Designing a minibinder for an acidic surface on a DUF2750 protein

How does a small protein grip a surface where acidic side chains surround a few greasy ones? Carboxylates invite salt bridges, but water competes for them, while nonpolar groups need a close fit. This site, on a DUF2750 domain-containing protein from Aquisalimonas, poses both problems. All structures and binding outcomes here are computed, and none has been tested by experiment.

Target sequence: MTDIGDQPLDASYEAFLEAVVDSGLVWGLCDDEGWAMVPSADDDEAMVMPFWSSEGGATACASGEWDGFVAEPLPLEDFMEQWLPGMEGDGHRAGVDWSADLDGVEVPPLELQADLEATLVGRDDEDE

Starting binder, 81 residues: PRARSFYLFYLRAFLRALRELLRDLGLDSREDRKRVRRIFAGRFRVPRFERRSEESGFGMFIYLMELLRRIRREYLRRRRR

Co-folded model of the target and the binder:
Amino acid sequence: MTDIGDQPLDASYEAFLEAVVDSGLVWGLCDDEGWAMVPSADDDEAMVMPFWSSEGGATACASGEWDGFVAEPLPLEDFMEQWLPGMEGDGHRAGVDWSADLDGVEVPPLELQADLEATLVGRDDEDE
Amino acid sequence: PRARSFYLFYLRAFLRALRELLRDLGLDSREDRKRVRRIFAGRFRVPRFERRSEESGFGMFIYLMELLRRIRREYLRRRRR
């Protein structure tokens, strides 16, 4: 049933992939100093850059320690072709649709890139 | 490019120091790391393309090392309770 093979993706992660492909945008949090990042909870040699599938999701996290940050969109093409490869080279992971408690999954950048590519291919095949 | 390499050098040094701190304090669980992560939220930036040189990694490194020292003192007080 669920004990063999790859685990299914987290439902919020799958929703992130579909929402981002639908809108063509990925939202980050930044201020005039730059883009937010935090130490990884899963890899003590990595930092995580958080991203959201919606402006509202990102804005909801602009509180507490991220007070004064603003949601800023990245075109999906730039995210996949420049940001994710750059993050891989720098040793960063991507956070996806985190809650305001900074809770959520972390994904290696090239894994996220592959998942986005697969999502794009799946949607193109649906349109006849 | 040179500023990015300089920044990455200090970031990695910070991560090594954080790992040692968490080990010393017995904060090994994923939940402990998530809680400590919140303390450092807002302290880090990936610089935008057009960032000024005053965002050098050296100043950030000094600040982060002081923050680690404050965290160690705080958690040692917690252990004594």

The binder's first helix lies against target M37, P39 and M47, its second faces the loops around target A41 and D103, and a short strand pairs with target W35. Each variant is made from, and compared with, the best design so far, called the incumbent. Edits always refer to the binder.

1. Is K34→L predicted to be affinity-enhancing, affinity-reducing or neutral? Neutral, so the incumbent stays. In the second helix, lysine forms a salt bridge with target D103, whereas leucine rests against target A41 and D103. Binder R30 takes over the bridge, which may explain why the charge is dispensable.

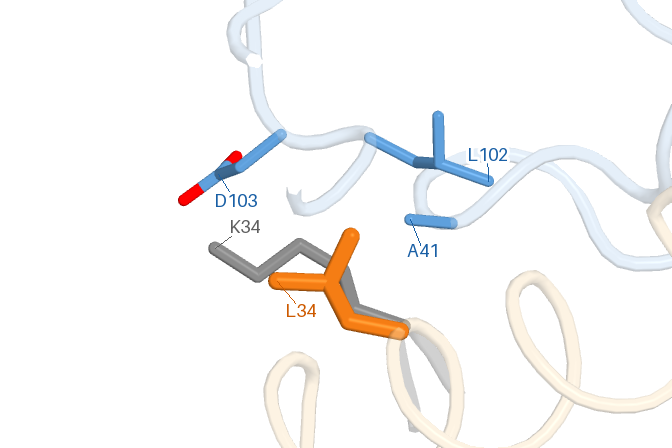
K34→L near target A41, L102 and D103, with the old side chain gray, the new one orange and target residues blue. Each close-up shows one of several predicted models, with close polar atoms joined by dashes; only those that persist from model to model count as bonds in the text.

2. Should I prioritize R19→K, L22→R and F44→I when choosing which binders to make? Yes, predicted binding rises, and this variant becomes the incumbent. In the first helix, K19 gives up arginine's bridges to target D44 and E45, but R22 reaches D44, as does binder R33. In the loop, I44 keeps phenylalanine's packing against target M37 and M47 and adds a backbone hydrogen bond to M37. Either rearrangement could help, and no edit is isolated.

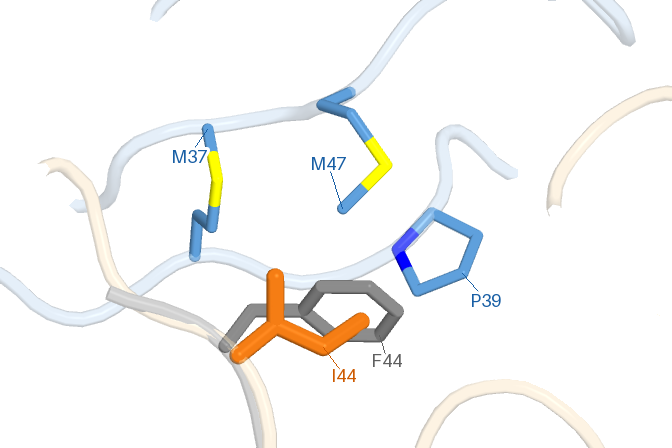
F44→I beside target M37, P39 and M47.

3. How does Y7→F affect the thermodynamic favourability of binding? The prediction hardly moves, and the edit is not kept. Without its hydroxyl, this first-helix residue loses a hydrogen bond to target H92 and only grazes target M37. That bond apparently contributes little.

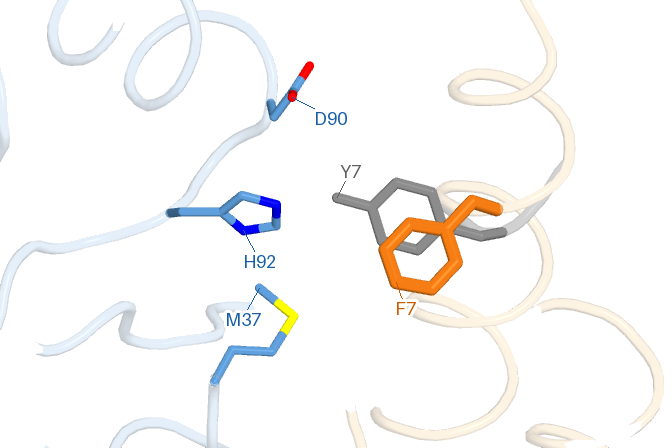
Y7→F near target M37, D90 and H92.

4. How would you classify the variant with F14→Y, K34→R and R37→Y? Strongly affinity-reducing in the prediction, so it is dropped. In the second helix, R37 bridges to target E106, lies against V38 and W98, and hydrogen-bonds to the backbone of P39 and L102. Tyrosine only packs against target P39 and S40. That loss is a plausible cause, but Y14 also loosens from target P39, and R34 lacks the bridge to target D103.

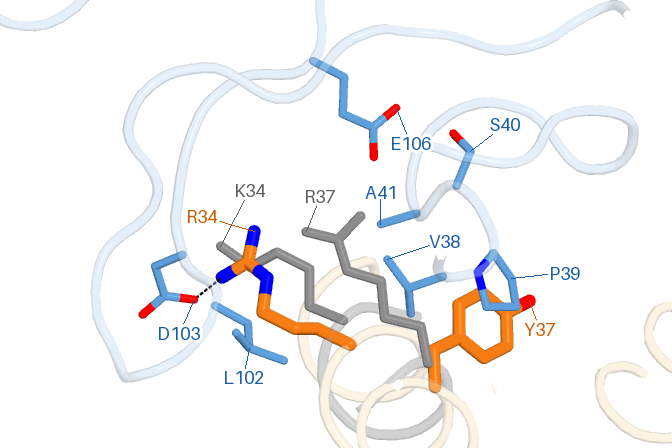
R37→Y and K34→R among target V38, P39, L102, D103 and E106.

5. Does L11→I deserve priority? Not particularly, since predicted binding is about the same, and the incumbent stays. Leucine in the first helix touches target M37 and M47, while isoleucine keeps only M47. The methionine patch seems to tolerate this change of hydrophobic shape.

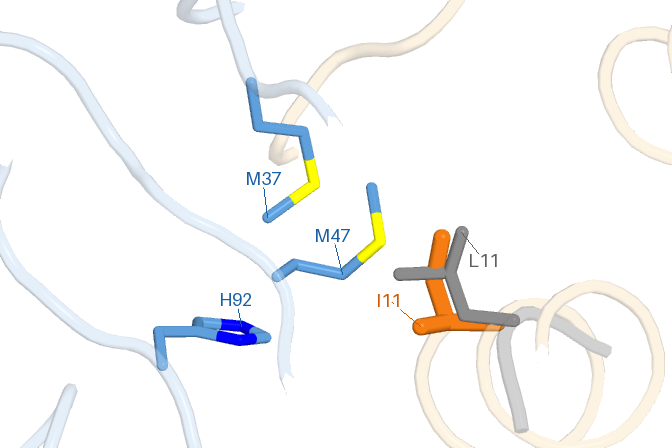
L11→I near target M37, M47 and H92.

6. What does A41→G do to the favourability of binding? It goes down in the model, and the edit is dropped. The alanine, in a binder loop, nestles against target E65 and W66, which glycine scarcely reaches. Removing the methyl group probably costs a snug contact and may loosen the loop.

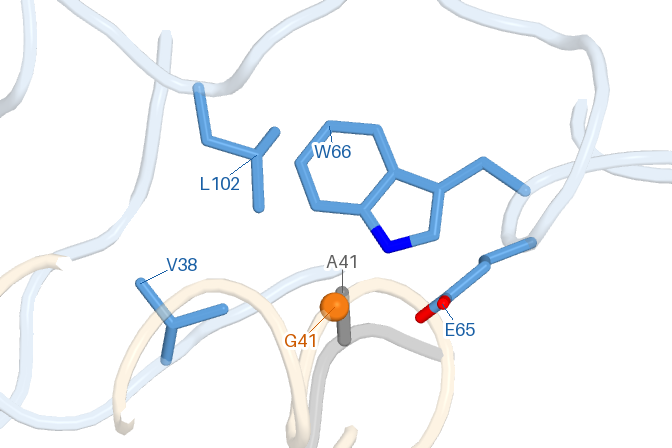
A41→G near target V38, E65, W66 and L102.

7. Is R45→L expected to enhance affinity, reduce it or leave it alone? It reduces it, so the incumbent stays. On the binder's strand, arginine bridges to target D31 and lies along E33, G34, W35 and F69. Leucine retains only the last three, and binder L11 loses its hold on the target methionines. Leucine may fit this strand poorly, so the missing charge need not be the cause.

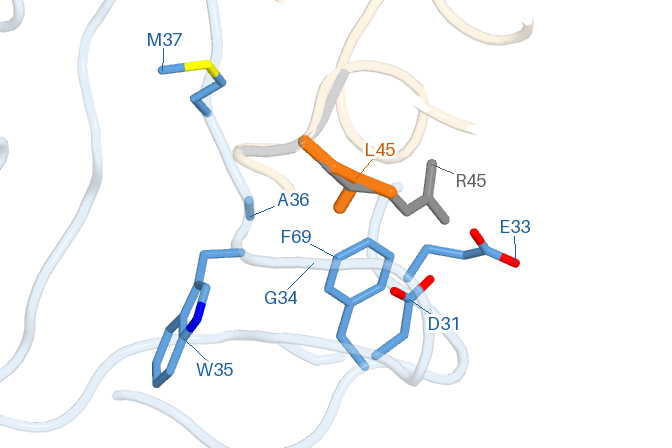
R45→L near target D31, E33, G34, W35 and F69.

8. Should I put L18→F, R45→Y and R52→K high on my list? No, modelled binding falls, and the edits are dropped. F18 touches target P39 as leucine does. Y45 keeps target E33 and G34 but loses D31, W35 and F69, while K52, in a loop, lacks arginine's hydrogen bond to the backbone of target D32. Poorer packing along the strand may contribute, though the effects cannot be separated.

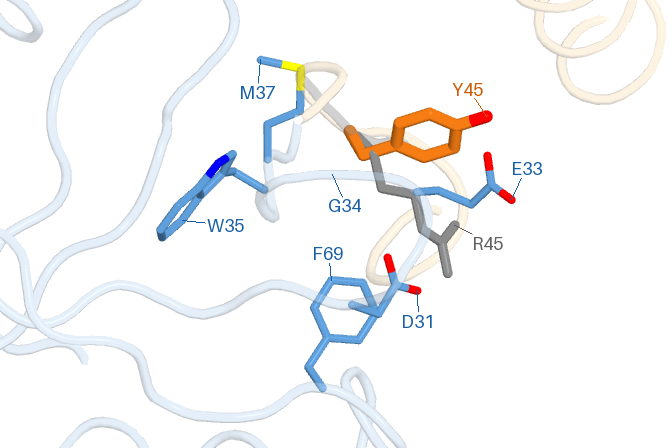
R45→Y near target D31, E33, G34, W35 and F69.

9. How is binding favourability affected by L8→I, R45→L and P47→V? It is predicted to drop sharply, and the incumbent stays. I8 still meets target D90, and V47, like proline, just brushes target E33 and G34. L45 holds only target E33 and F69, and binder L15 and R37 lose target P39. The fall exceeds that for R45→L alone, suggesting that the other edits add a cost.

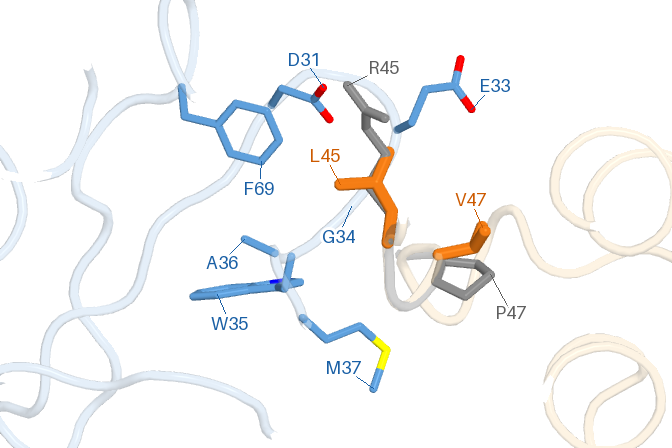
R45→L and P47→V near target D31, E33, G34, W35 and F69.

10. Which class fits L8→N, A41→I and R45→N? Strongly affinity-reducing by prediction, so none is kept. N8 gains a hydrogen bond to target D90, and I41 still touches target E65 and W66. N45, however, loses target D31, W35 and F69, and binder R37 leaves target P39. Asparagine may cover the strand site poorly, and isoleucine may crowd the loop.

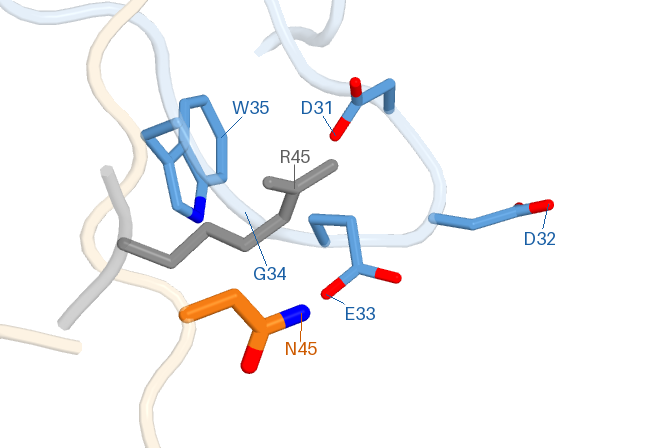
R45→N near target D31 through W35, with the old binder superimposed on the new pose.

11. Is the variant with L15→I, L18→V and F40→L worth prioritizing? No, predicted binding falls steeply, and it is discarded. I15 keeps target E45 and M47 but loses P39 and A46. V18 and binder F14 also lose target P39, although L40 settles against it. Side chains branched next to the backbone reach less far and suit helices less well, which may weaken this face. Binder D28 also comes near the like charge of target D44.

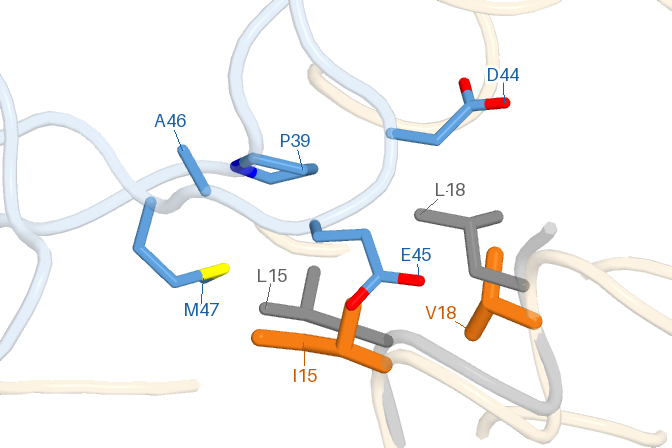
L15→I and L18→V near target P39, E45, A46 and M47.

12. Do R45→N, P47→E and R48→H make binding more or less favourable? Less, as computed, so the incumbent stays. N45 only skims the target strand, E47 makes no lasting contact, and H48 loses arginine's packing on target G34 and bridge to E72. The pose shifts, and binder R43 takes up target D31. Removing two positive charges and adding a negative one probably suits this acidic region badly.

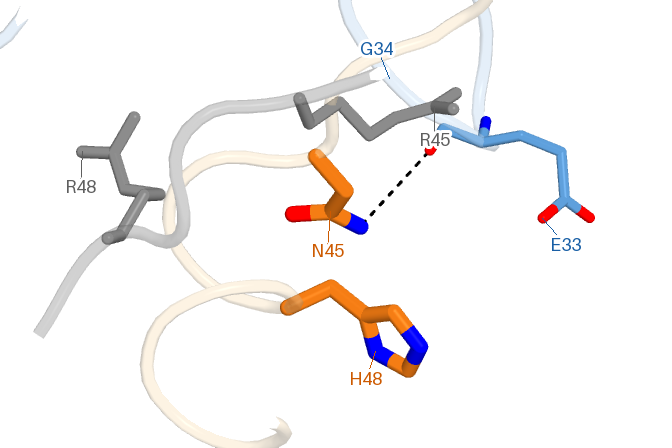
R45→N and R48→H near target E33 and G34, with the old binder superimposed on the new pose.

13. Would you class R2→Q, K34→L and R45→K as enhancing, reducing or neutral? Neutral in the prediction, and they are not carried forward. Binder position 2 makes no stable contact either way, and binder R30 again takes over the bridge to target D103. K45 bridges to target D31 and E33 and packs against G34 and F69, apparently substituting well for arginine.

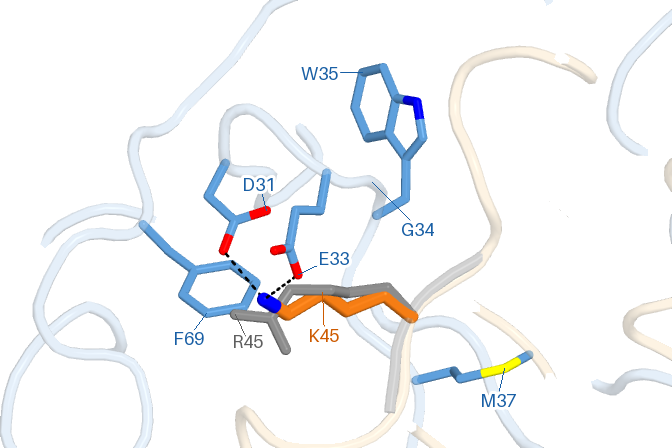
R45→K near target D31, E33, G34, W35 and F69.

14. Should R33→K, R37→L and R48→H take priority? No, predicted binding falls, and they are dropped. K33 loses the bridge to target D44. L37 touches target V38 and L102 but cannot supply arginine's hydrogen bonds or its bridge to E106. H48 trades the bridge to target E72 for hydrogen bonds to the backbone of D31 and G34, which seemingly fail to offset the combined losses.

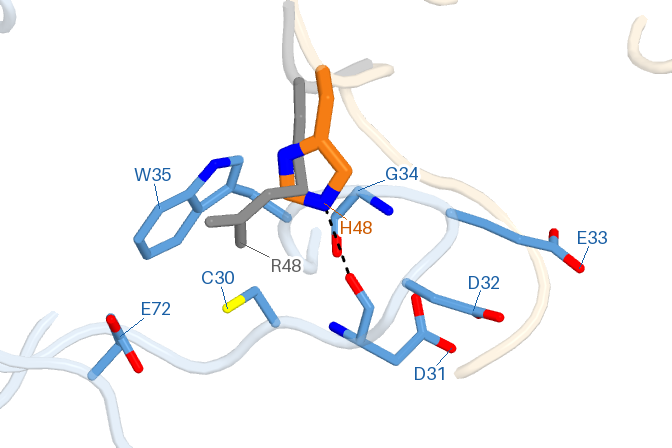
R48→H near target D31, E33, G34, W35 and E72.

15. How does binding favourability respond to Y7→F, K34→L and R45→V? It goes up in the model, making this variant the incumbent. F7 and L34 give up polar contacts with target H92 and D103, as before. V45 loses the bridge to target D31 but keeps E33, G34, W35 and F69. Valine favors strands and may steady this one while preserving its packing. The other edits are each neutral alone, which points toward valine without isolating it.

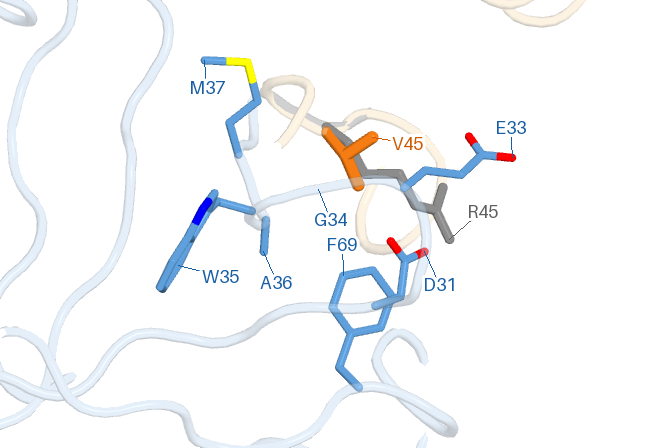
R45→V near target D31, E33, G34, W35 and F69.

16. Where does F14→L fall among enhancing, reducing and neutral edits? It is predicted to reduce affinity and is not kept. Phenylalanine in the first helix reaches target P39, whereas leucine has no lasting target contact. The larger ring may support packing around the proline or within the binder itself.

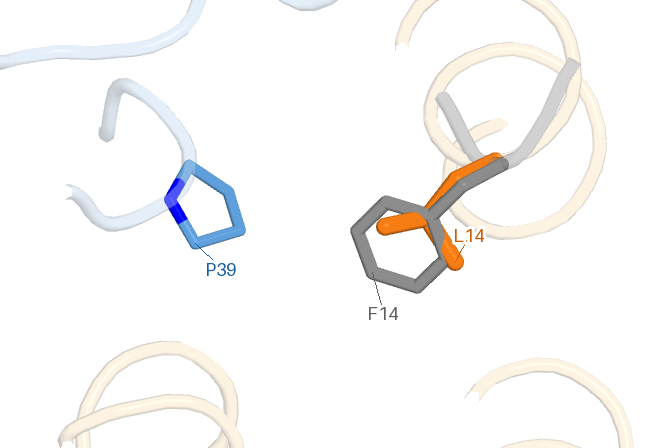
F14→L beside target P39.

17. Should I favor R22→F, A41→S and V45→P? No, predicted binding falls greatly, and the incumbent stays. The model cannot place this variant reliably, so its contacts are unknown. The edits remove the charge facing target D44, put a hydroxyl where alanine meets target W66, and introduce proline into the binder's strand. Proline lacks a backbone NH and could disrupt that strand, but any of the edits may contribute.

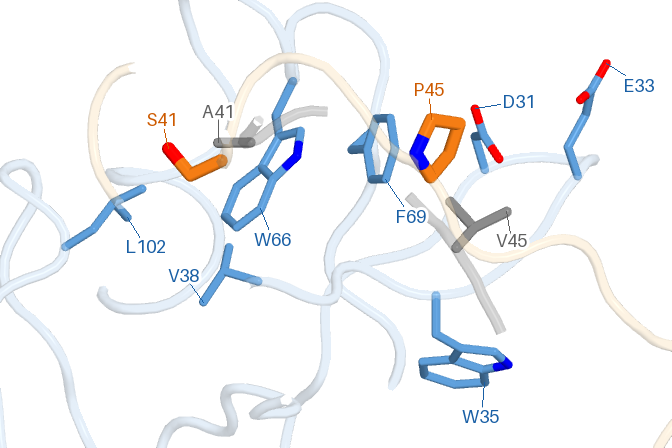
V45→P and A41→S near target E33, W35, W66 and F69.

18. How does R52→Y change the favourability of binding? It is predicted to rise greatly, and this variant becomes the incumbent. Neither the incumbent's arginine nor the tyrosine at this loop position contacts the target consistently, and binder F14 even loses target P39. The contacts do not explain the gain, though an effect on the binder's own conformation is possible.

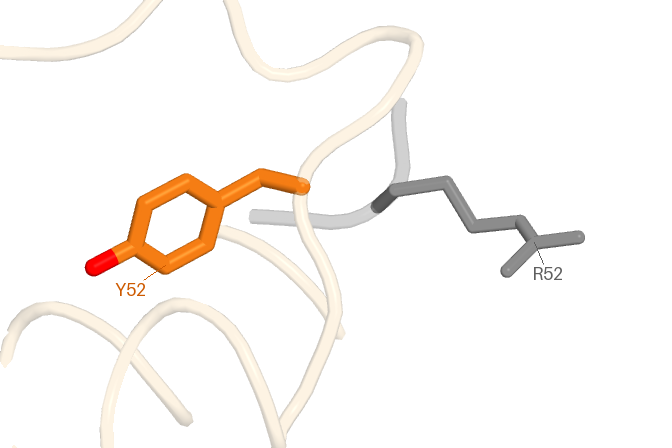
R52→Y, with no target residue near enough to draw.

19. How should R33→M, R38→Y and V45→S be classified? Strongly affinity-reducing in the prediction, so they are dropped. M33 loses the bridge to target D44. Y38 packs against target E65 and L102 but lacks arginine's hydrogen bond to the backbone of D101. S45 hydrogen-bonds to target D31 while losing W35 and F69. Lost charges and lost aromatic contacts may both matter.

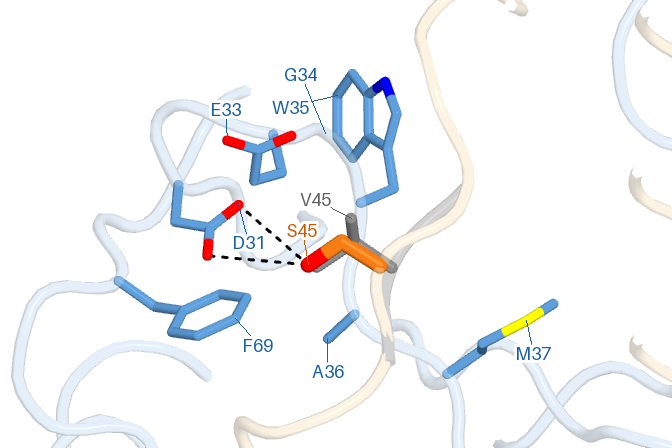
V45→S near target D31, E33, G34, W35 and F69.

The best design overall is variant 18, carrying Y7→F, R19→K, L22→R, K34→L, F44→I, R45→V and R52→Y. Its interface is modelled with confidence, and its predicted binding is far better than that of the starting binder.

Final sequence: PRARSFFLFYLRAFLRALKELRRDLGLDSREDRLRVRRIFAGRIVVPRFERYSEESGFGMFIYLMELLRRIRREYLRRRRR

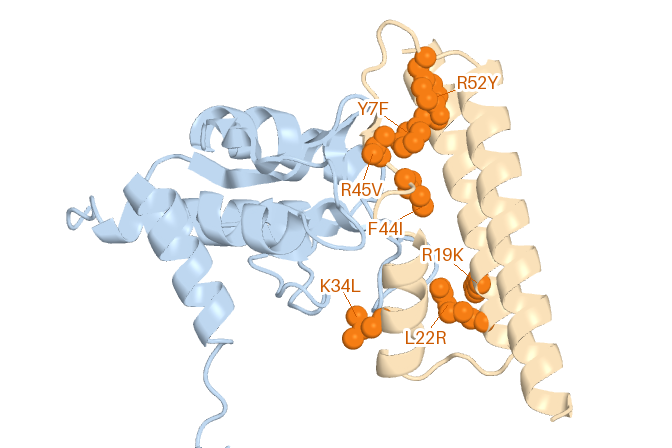
The final complex, with the target pale blue, the binder pale orange and side chains that differ from the start as orange spheres.

What does this target want from a binder? The predictions favor a nonpolar center, with binder L11, L15, L18 and I44 covering target M37, P39 and M47, an aromatic F14 nearby, and A41 against target W66. Binder I44 and V46 pair through their backbones with target M37 and W35. Between them, the best design has valine at position 45, touching target W35 and F69. Arginine and lysine are also workable there, while leucine is disfavored.

Around that center, the predictions favor positive side chains: binder R4 at target D90, K19 at E45, R22 and R33 at D44, R30 at D42 and D103, and R37 at E106. The support for R37 comes from variants with several edits. Binder position 34 needs no charge, position 7 needs no hydroxyl, and tyrosine is favored at 52 for reasons the contacts leave open.

The predictions argue against glycine at binder position 41 and leucine at 14. Less certainly, because the edits come in groups, they argue against shortening the reach of 15 and 18, replacing R37 or R48, and putting proline, tyrosine or a small polar residue at 45.